Substitutions in a nanobody modelled against a cupin domain-containing protein

The starting design was a 115-residue nanobody (VHH), modelled with its three CDRs and one framework residue against loops and adjoining strands of a cupin domain-containing protein. All structures and effects on binding were computational predictions, not measurements.

Target: MAFYRLFTGPDGQSHMEEYKPPNEMPATGLVFRKHEPGNFIDWHTAPRKQFLVTLEGEVEIGLGDGTVYRLGPGDMMLAEDLDGQGHTTRAVGEIPRVSIAIPVE

Starting nanobody: QVQLQESGGGLVQPGGSLRLSCAASGSISSLSIIGWYRQPPGKQREWVATILKSGRIGYADSVKGRFAISRDNAKNTVYLQMNDLKPEDTAVYYCNAKKGRSESWGQGTQVTVSS

Predicted starting complex, target first:
């Protein structure tokens, strides 16, 4: 189980770091998502500050320097790269990626 | 794919100023990132300054307060004003632009700061 933070650095690139969220965070919504293996979202920024929780399947998050992070069931990512290059998102593995997006503030 | 051409480099005394220009072959207003990198003699290329589509600006610590990046979208040109130049600022300066998978580099312009 990994907790990551995805954010825009001063160079305009998205960076990933290990993150320890507080025990409690205000949330404004909950969005259920399902993507078939191979589904690819080309370069994009996070639409808002949100937690992404993978429940089933796997996703690859691609960064501008070529680094790729693979997230599976139970992994969490706080996405707050709201401007700049952004990242890519690819559903990988053999089963669909089922995930929850949770807007926070 | 945008093509980039730097100009404005040269020889300057310590404490002096130069303004670099980066002329683009097409619109720069839609680019996600445009910025400046430099390669000092015998060293790897390093980031200097960035301006984002949103207008947000970032600088490397070594140049903060001395360098200023700006752009003129009507002229498809990005500038780097370099003030209080130091010998360690000697490098080839490169303009770089990114949008999605597309990345462009200029050929570079030499800046030499020498007493």
């Amino acid at each position: 189980m990994a907790f990551y933070r995805l954010f825009t650095g001063p160079d305009g690139q998205s960076h990933m770091e290990e993150y320890k969220p507080p025990n409690e965070m205000p949330a404004t919504g909950l969005v259920f998502r399902k993507h078939e293996p191979g589904n690819f979202i080309d370069w994009h920024t996070a639409p808002r500050k949100q937690f992404l929780v993978t429940l089933e399947g796997e996703v690859e998050i691609g960064l501008g320097d070529g680094t790729v992070y693979r997230l599976g069931p139970g992994d969490m990512m706080l996405a707050e790269d709201l401007d700049g290059q952004g990242h890519t998102t690819r559903a990988v593995g053999e089963i669909p990626r089922v995930s929850i997006a949770i807007p926070v503030e | 794919q945008v093509q980039l051409q730097e100009s404005g480099g040269g020889l300057v005394q310590p404490g002096g100023s130069l303004r670099l220009s980066c002329a683009a072959s097409g619109s720069i207003s839609s680019l996600s990132i445009i910025g400046w990198y430099r390669q000092p003699p015998g060293k790897q290329r390093e980031w200097v300054a960035t301006i984002l589509k949103s207008g947000r600006i970032g600088y490397a610590d070594s140049v903060k307060g001395r360098f200023a990046i700006s752009r003129d979208n009507a002229k498809n040109t990005v500038y780097l004003q370099m003030n209080d130049l130091k010998p360690e600022d000697t490098a080839v300066y490169y303009c770089n632009a990114k949008k999605g998978r597309s990345e462009s580099w200029g050929q570079g312009t030499q800046v030499t700061v020498s007493s």

Numbering ran sequentially along each chain, not by an antibody scheme. Framework Trp47 and CDR2 Thr50 lay against the target's Pro10–Asp11 loop. CDR1 Ile33 and CDR2 Leu52 covered target Gly12 and Gly84, while CDR2 Ser54 and Arg56 engaged target Asp83. In CDR3, the Gly100 backbone hydrogen-bonded to target Gln85, and Arg101 paired with target Asp42. Every substitution was made in the nanobody, and each mutant was compared with the template, the best design up to that point.

1. In p.Ser32Thr/p.Gly58Glu, the original Ser32 (CDR1) had grazed target Gly84 and Gln85, and Gly58 (CDR2) target Pro10. The pair was predicted to be very harmful and was dropped. No reliable complex emerged. Added bulk at either site, or a new carboxylate near the acidic loop, may have been responsible.

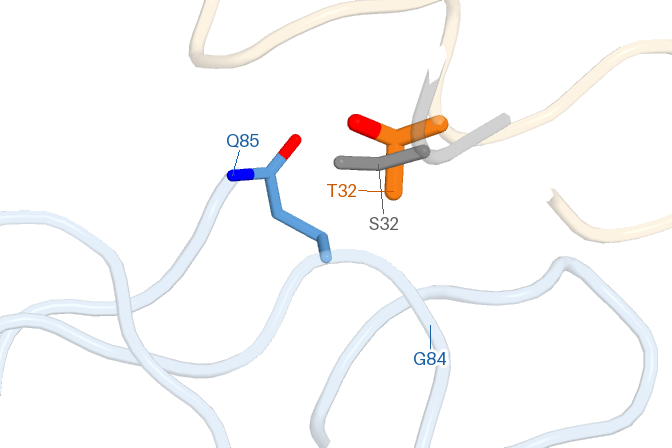
p.Ser32Thr beside target Gly84 and Gln85, with the old side chain gray, the new one orange and target residues blue, as in all close-ups. The close-ups each come from a single predicted structure, whose polar contacts are dashed; only those that persist from model to model count as bonds in the text.

2. p.Ser32Arg/p.Gly58Ala altered the same two lightly contacting residues. A very harmful effect was predicted, so the template stayed. The nanobody could not be placed with confidence. Arginine may have been too long, or position 58 may have needed glycine's backbone freedom.

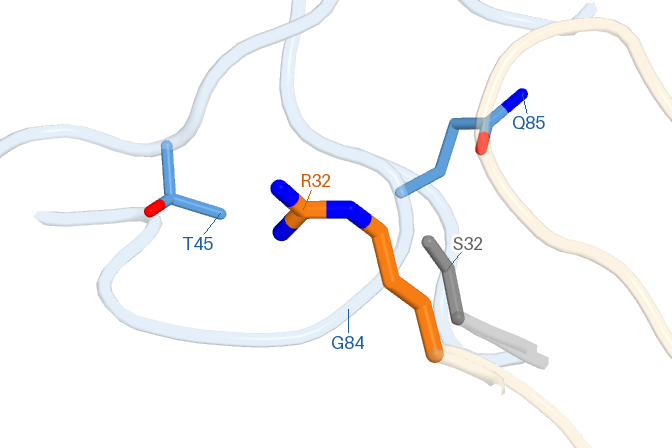
p.Ser32Arg with target Thr45, Gly84 and Gln85.

3. p.Thr50Trp/p.Lys98Thr replaced Thr50, which rested against target Asp11, and CDR3 Lys98, which brushed target Gln13 and Gln85. The mutant was rejected as very harmful in the prediction. Its binding mode was unresolved. An indole could have crowded the Asp11 loop, although the change at 98 might also have contributed.

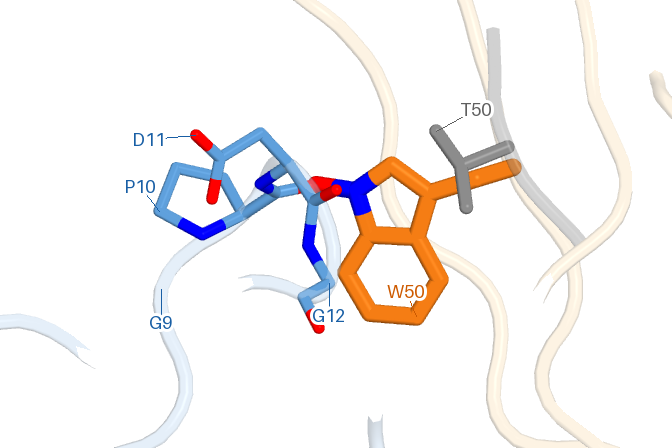
p.Thr50Trp with target Gly9, Pro10, Asp11 and Gly12.

4. p.Leu52Tyr changed only the leucine lying across target Gly12, Asp83 and Gly84. This alone was predicted to be very harmful, and leucine was retained. No credible pose remained. One possible reason was that tyrosine's hydroxyl found neither room nor a hydrogen-bond partner there.

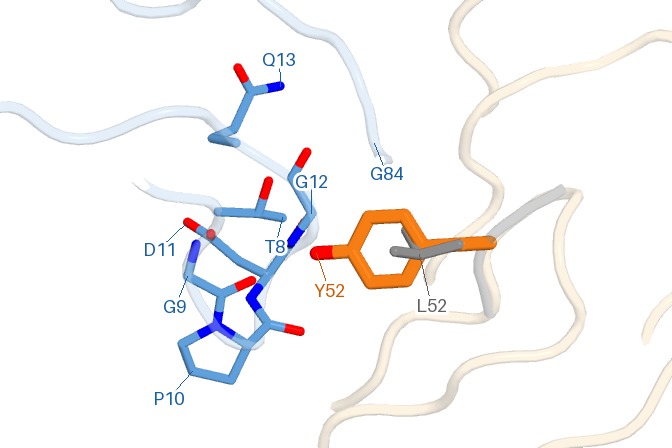
p.Leu52Tyr laid onto the template's pose, with target Thr8 to Gln13 and Gly84.

5. p.Leu52Glu/p.Gly58Trp exchanged that leucine together with the glycine near target Pro10. The prediction was strongly harmful, and neither change was kept. The complex was too uncertain to assign contacts. Glutamate could have been repelled by target Asp83, and tryptophan may not have fitted in glycine's place.

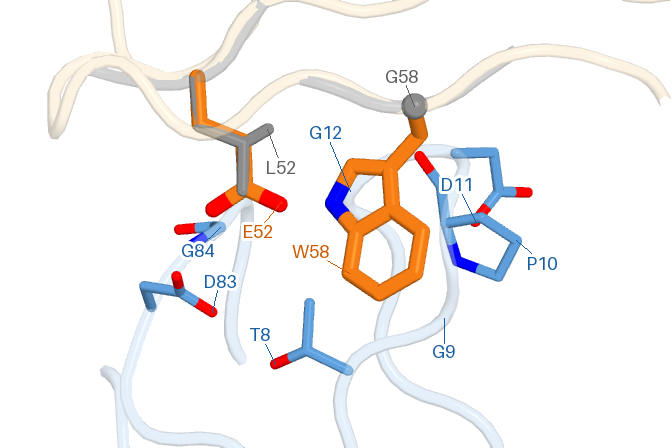
p.Leu52Glu/p.Gly58Trp laid onto the template's pose, with target Thr8 to Gly12, Asp83 and Gly84.

6. p.Thr50Gln/p.Gly58Trp enlarged two CDR2 residues that met target Asp11 and Pro10, respectively. Predicted to be very harmful, it left the template unchanged. No dependable placement was found, perhaps because the target loop approached too closely for larger side chains.

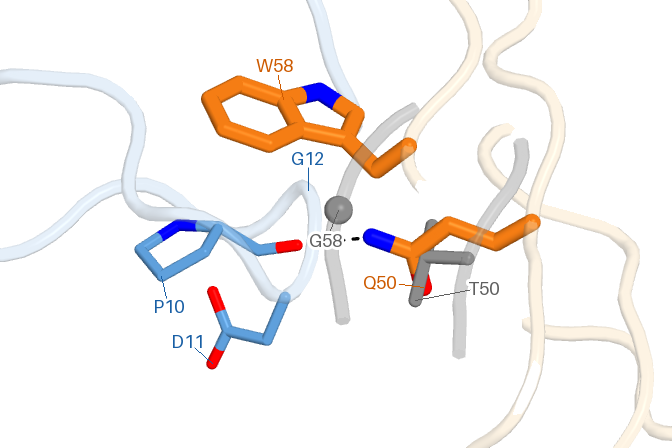
p.Thr50Gln/p.Gly58Trp with target Pro10, Asp11 and Gly12.

7. p.Thr50Ser/p.Lys98Pro altered the threonine against target Asp11 and the lysine skimming target Gln13 and Gln85. The pair was predicted to be helpful and became the template. Ser50 stayed against Asp11 and added a hydrogen bond to its backbone. Pro98 kept the light contacts, and nanobody Arg101 settled against target Gly66. A less hindered hydroxyl, a stiffer CDR3, or both could have explained the gain.

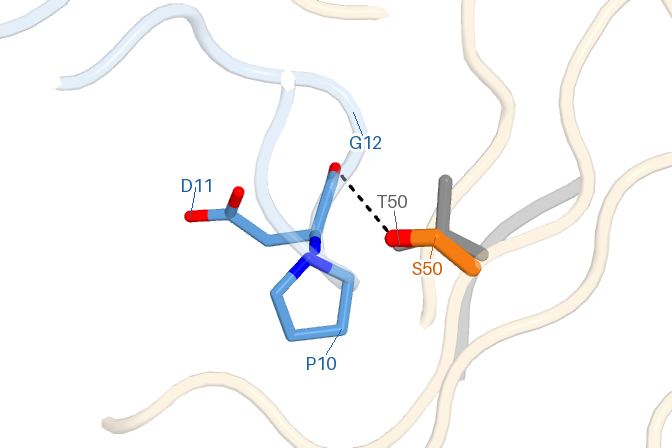
p.Thr50Ser with target Pro10, Asp11 and Gly12.

8. p.Ser32Ala removed the hydroxyl from a residue in slight contact with target Gly84 and Gln85. The prediction was helpful, and alanine was carried forward. Ala32 touched the same residues just as lightly; nanobody Ser54 gained packing with target Asp83, while Leu52 lost it with target Gly84. These shifts did not clearly explain the improvement.

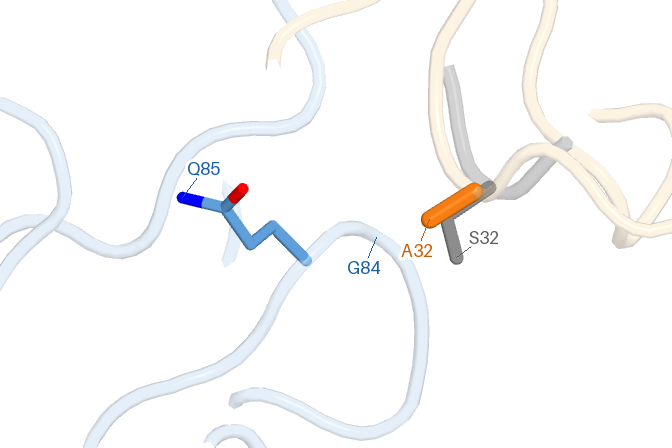
p.Ser32Ala with target Gly84 and Gln85.

9. p.Ile33Val/p.Arg56Lys replaced Ile33, by then against target Gly12 and Gln13, and Arg56, which contacted target Thr8, hydrogen-bonded to its backbone and paired with target Asp83. Together they were predicted to be helpful and were adopted. Val33 met Gly12 and target Gln85, and Lys56 kept only the salt bridge. Nanobody Leu52 closed onto target Asp83 and Gly84, and the Pro98 backbone bonded to Gln13, while Ser54 lost Asp83 and Gly100 lost its bond to Gln85. Slimmer side chains possibly allowed closer seating.

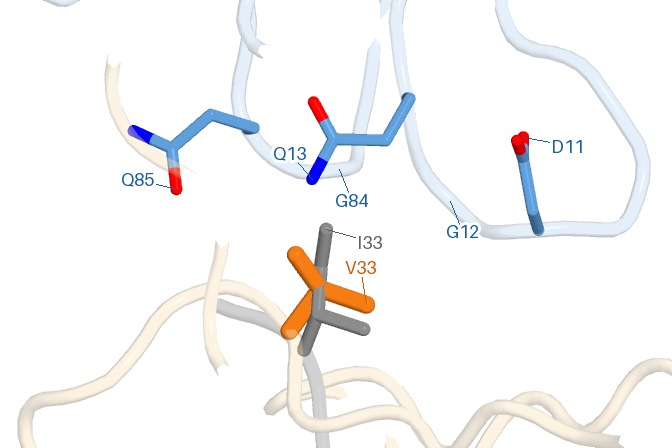
p.Ile33Val with target Asp11, Gly12, Gln13, Gly84 and Gln85.

10. p.Val33Asp/p.Gly58Asp placed carboxylates where valine had met target Gly12 and Gln85 and glycine had grazed target Pro10. The calculation rated this very harmful, and it was discarded. No trustworthy complex resulted. Burying charge near target Asp11 and Asp83 was a plausible cause.

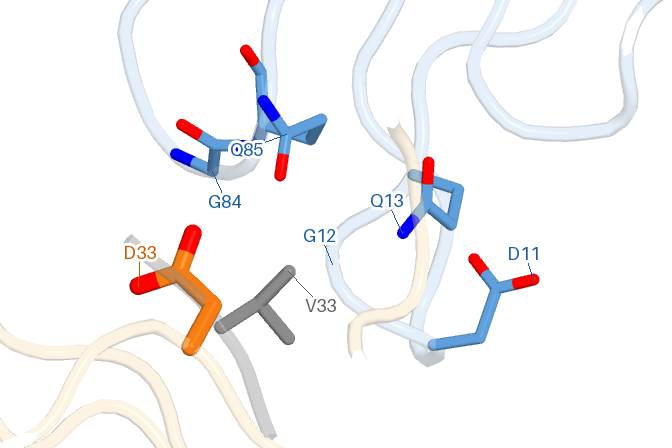
p.Val33Asp laid onto the template's pose, with target Asp11, Gly12, Gln13, Gly84 and Gln85.

11. p.Gly100Ser added a side chain to the CDR3 residue whose backbone now hydrogen-bonded to that of target Gly64. It was predicted to be harmful, so glycine stayed. The bond survived, but nanobody Leu52 lost contact with target Gly12. Serine may have constrained the loop and shifted the nanobody, although the local contacts gave no explanation.

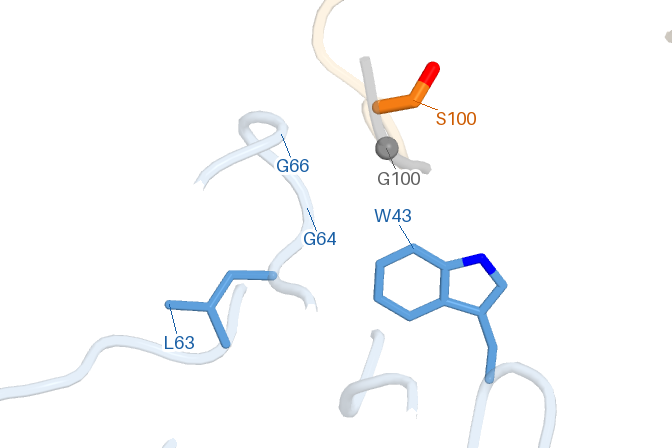
p.Gly100Ser with target Trp43, Leu63, Gly64 and Gly66.

12. p.Pro98Leu/p.Gly100Ala changed two CDR3 residues whose backbones bonded to target Gln13 and Gly64, respectively. A very harmful prediction ruled the mutant out. Both bonds disappeared: Leu98 leaned on target Gln85, and Ala100 only brushed Gln85 and target Trp43. Nanobody Val33 lost Gln85 and Lys99 lost Trp43, while Arg101 paired with target Asp42. The pattern suggested a rearranged CDR3.

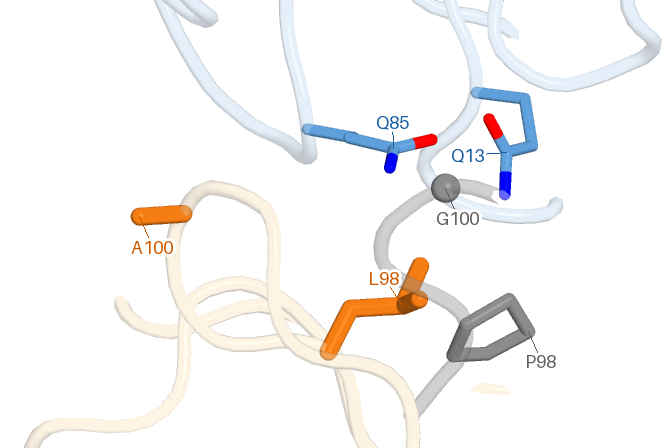
p.Pro98Leu/p.Gly100Ala with target Gln13 and Gln85, the old nanobody laid onto the new pose.

13. p.Ser50Thr/p.Pro98Lys restored the starting residues where serine had bonded to the target Asp11 backbone and proline to target Gln13. The reversion was predicted to be very harmful and was not kept. Thr50 retained serine's contacts, and Lys98 lay against Gln13 and target Gln85. Nanobody Gly100 switched its bond from target Gly64 to Gln85, Lys99 left target Trp43, Leu52 left target Gly12, and Arg101 paired with target Asp42. Loss of proline thus seemed the likelier cause, though it was not tested alone.

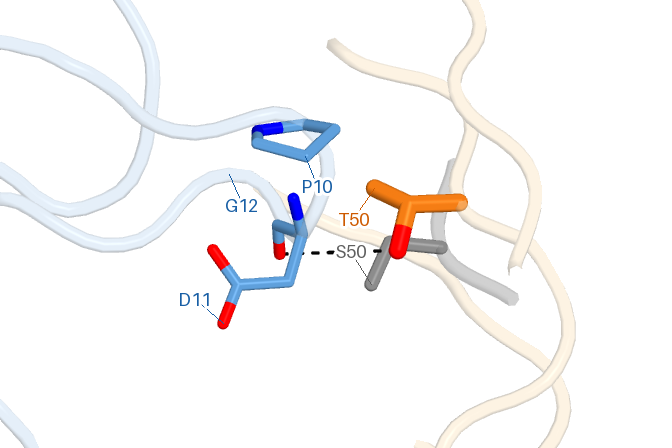
p.Ser50Thr with target Pro10, Asp11 and Gly12.

14. p.Leu52Phe/p.Glu103Thr replaced the leucine over target Gly12, Asp83 and Gly84 and a CDR3 glutamate with no steady target contact. The combination was predicted to be helpful and formed the new template. Phe52 kept leucine's contacts and reached target Thr8, Thr103 grazed target Gly64, and nanobody Pro98 lost its bond to target Gln13. A flat ring may have suited the exposed glycine backbones, provided it lacked tyrosine's hydroxyl, although tyrosine had been tried in an earlier template. Removing negative charge at 103 might also have helped.

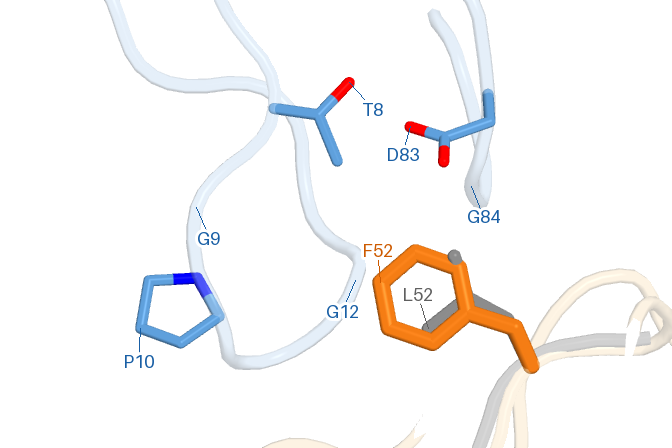
p.Leu52Phe with target Thr8, Gly9, Pro10, Gly12, Asp83 and Gly84.

15. p.Lys56Arg/p.Pro98Leu exchanged the lysine paired with target Asp83 and the proline lightly touching target Gln13, Gly64 and Gln85. Its predicted effect was very harmful, and the template stood. Arg56 preserved the salt bridge, Leu98 met Gln85, and Phe52 reached target Pro10. However, nanobody Lys99 lost target Trp43 and Gln85, Gly100 traded Gly64 for Gln85, and Arg101 paired with target Asp42. This again pointed to proline holding CDR3 in shape.

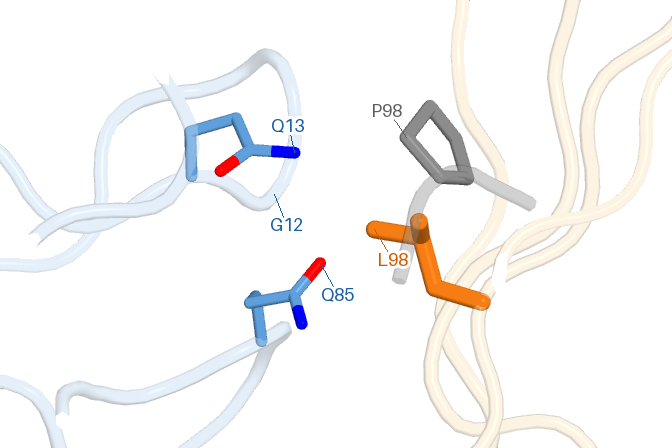
p.Pro98Leu with target Gly12, Gln13 and Gln85, the old nanobody laid onto the new pose.

16. p.Phe52Val/p.Pro98Met replaced the ring spanning target Thr8, Gly12, Asp83 and Gly84, along with the same proline. It was predicted to be very harmful and was set aside. Val52 reached only Gly84, and Met98 lay against target Gln85. Nanobody Lys56 lost its salt bridge and Lys99 lost target Trp43 and Gln85, despite new bonds from Gly100 to Gln85 and Arg101 to target Asp42. Reduced coverage and an altered CDR3 could both have contributed.

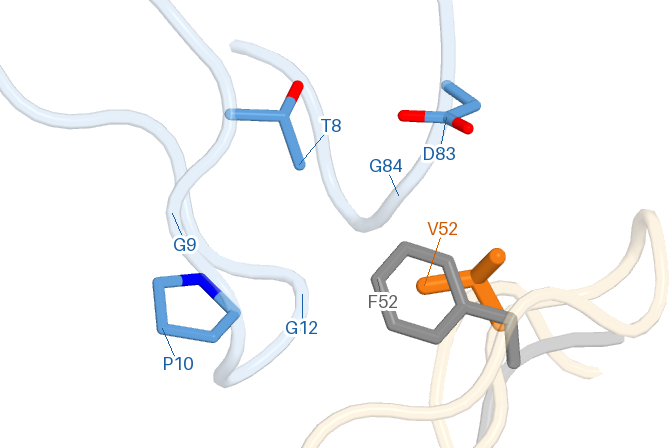
p.Phe52Val with target Thr8, Gly9, Pro10, Gly12, Asp83 and Gly84.

The best design was mutant 14, which differed from the start by p.Ser32Ala/p.Ile33Val/p.Thr50Ser/p.Leu52Phe/p.Arg56Lys/p.Lys98Pro/p.Glu103Thr. Its interface was modelled with confidence, and it was predicted to be a large improvement on the starting nanobody.

Final nanobody: QVQLQESGGGLVQPGGSLRLSCAASGSISSLAVIGWYRQPPGKQREWVASIFKSGKIGYADSVKGRFAISRDNAKNTVYLQMNDLKPEDTAVYYCNAPKGRSTSWGQGTQVTVSS

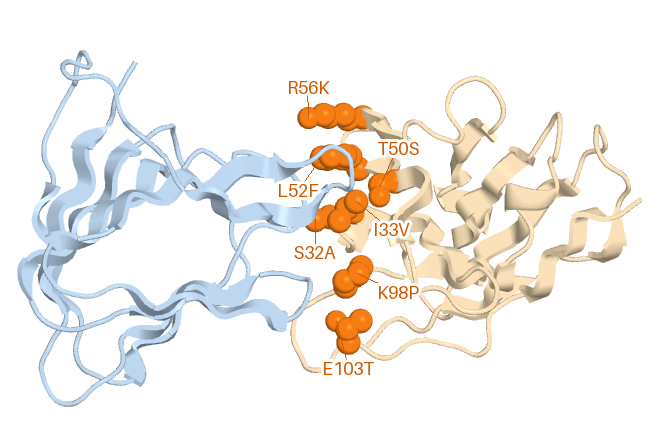
The final complex, with the target pale blue, the nanobody pale orange and side chains differing from the start as orange spheres.

Overall, the predictions favored compact side chains around a few larger anchors. On the nanobody, these were Trp47 against target Pro10 and Asp11, a small hydroxyl at 50 for the Asp11 backbone, and a nonpolar ring at 52 over target Thr8, Gly12, Asp83 and Gly84. They also favored alanine at 32, a small hydrophobic residue at 33 against target Gly12 and Gln85, and lysine at 56 opposite Asp83. In CDR3, Pro98 and Gly100 accompanied the preferred arrangement, with Lys99 against target Trp43 and Gln85, the Gly100 backbone bonded to target Gly64, and Arg101 against target Gly66.

The predictions disfavored tyrosine at 52 and serine at 100, each tested alone. On the evidence of paired substitutions only, they also disfavored bulk at 32 or 50, acidic residues at 33 or 52, valine at 52, and replacing Gly58 or Pro98. A salt bridge from Arg101 to target Asp42 did not make up for the lost Lys99 packing in any mutant that regained it.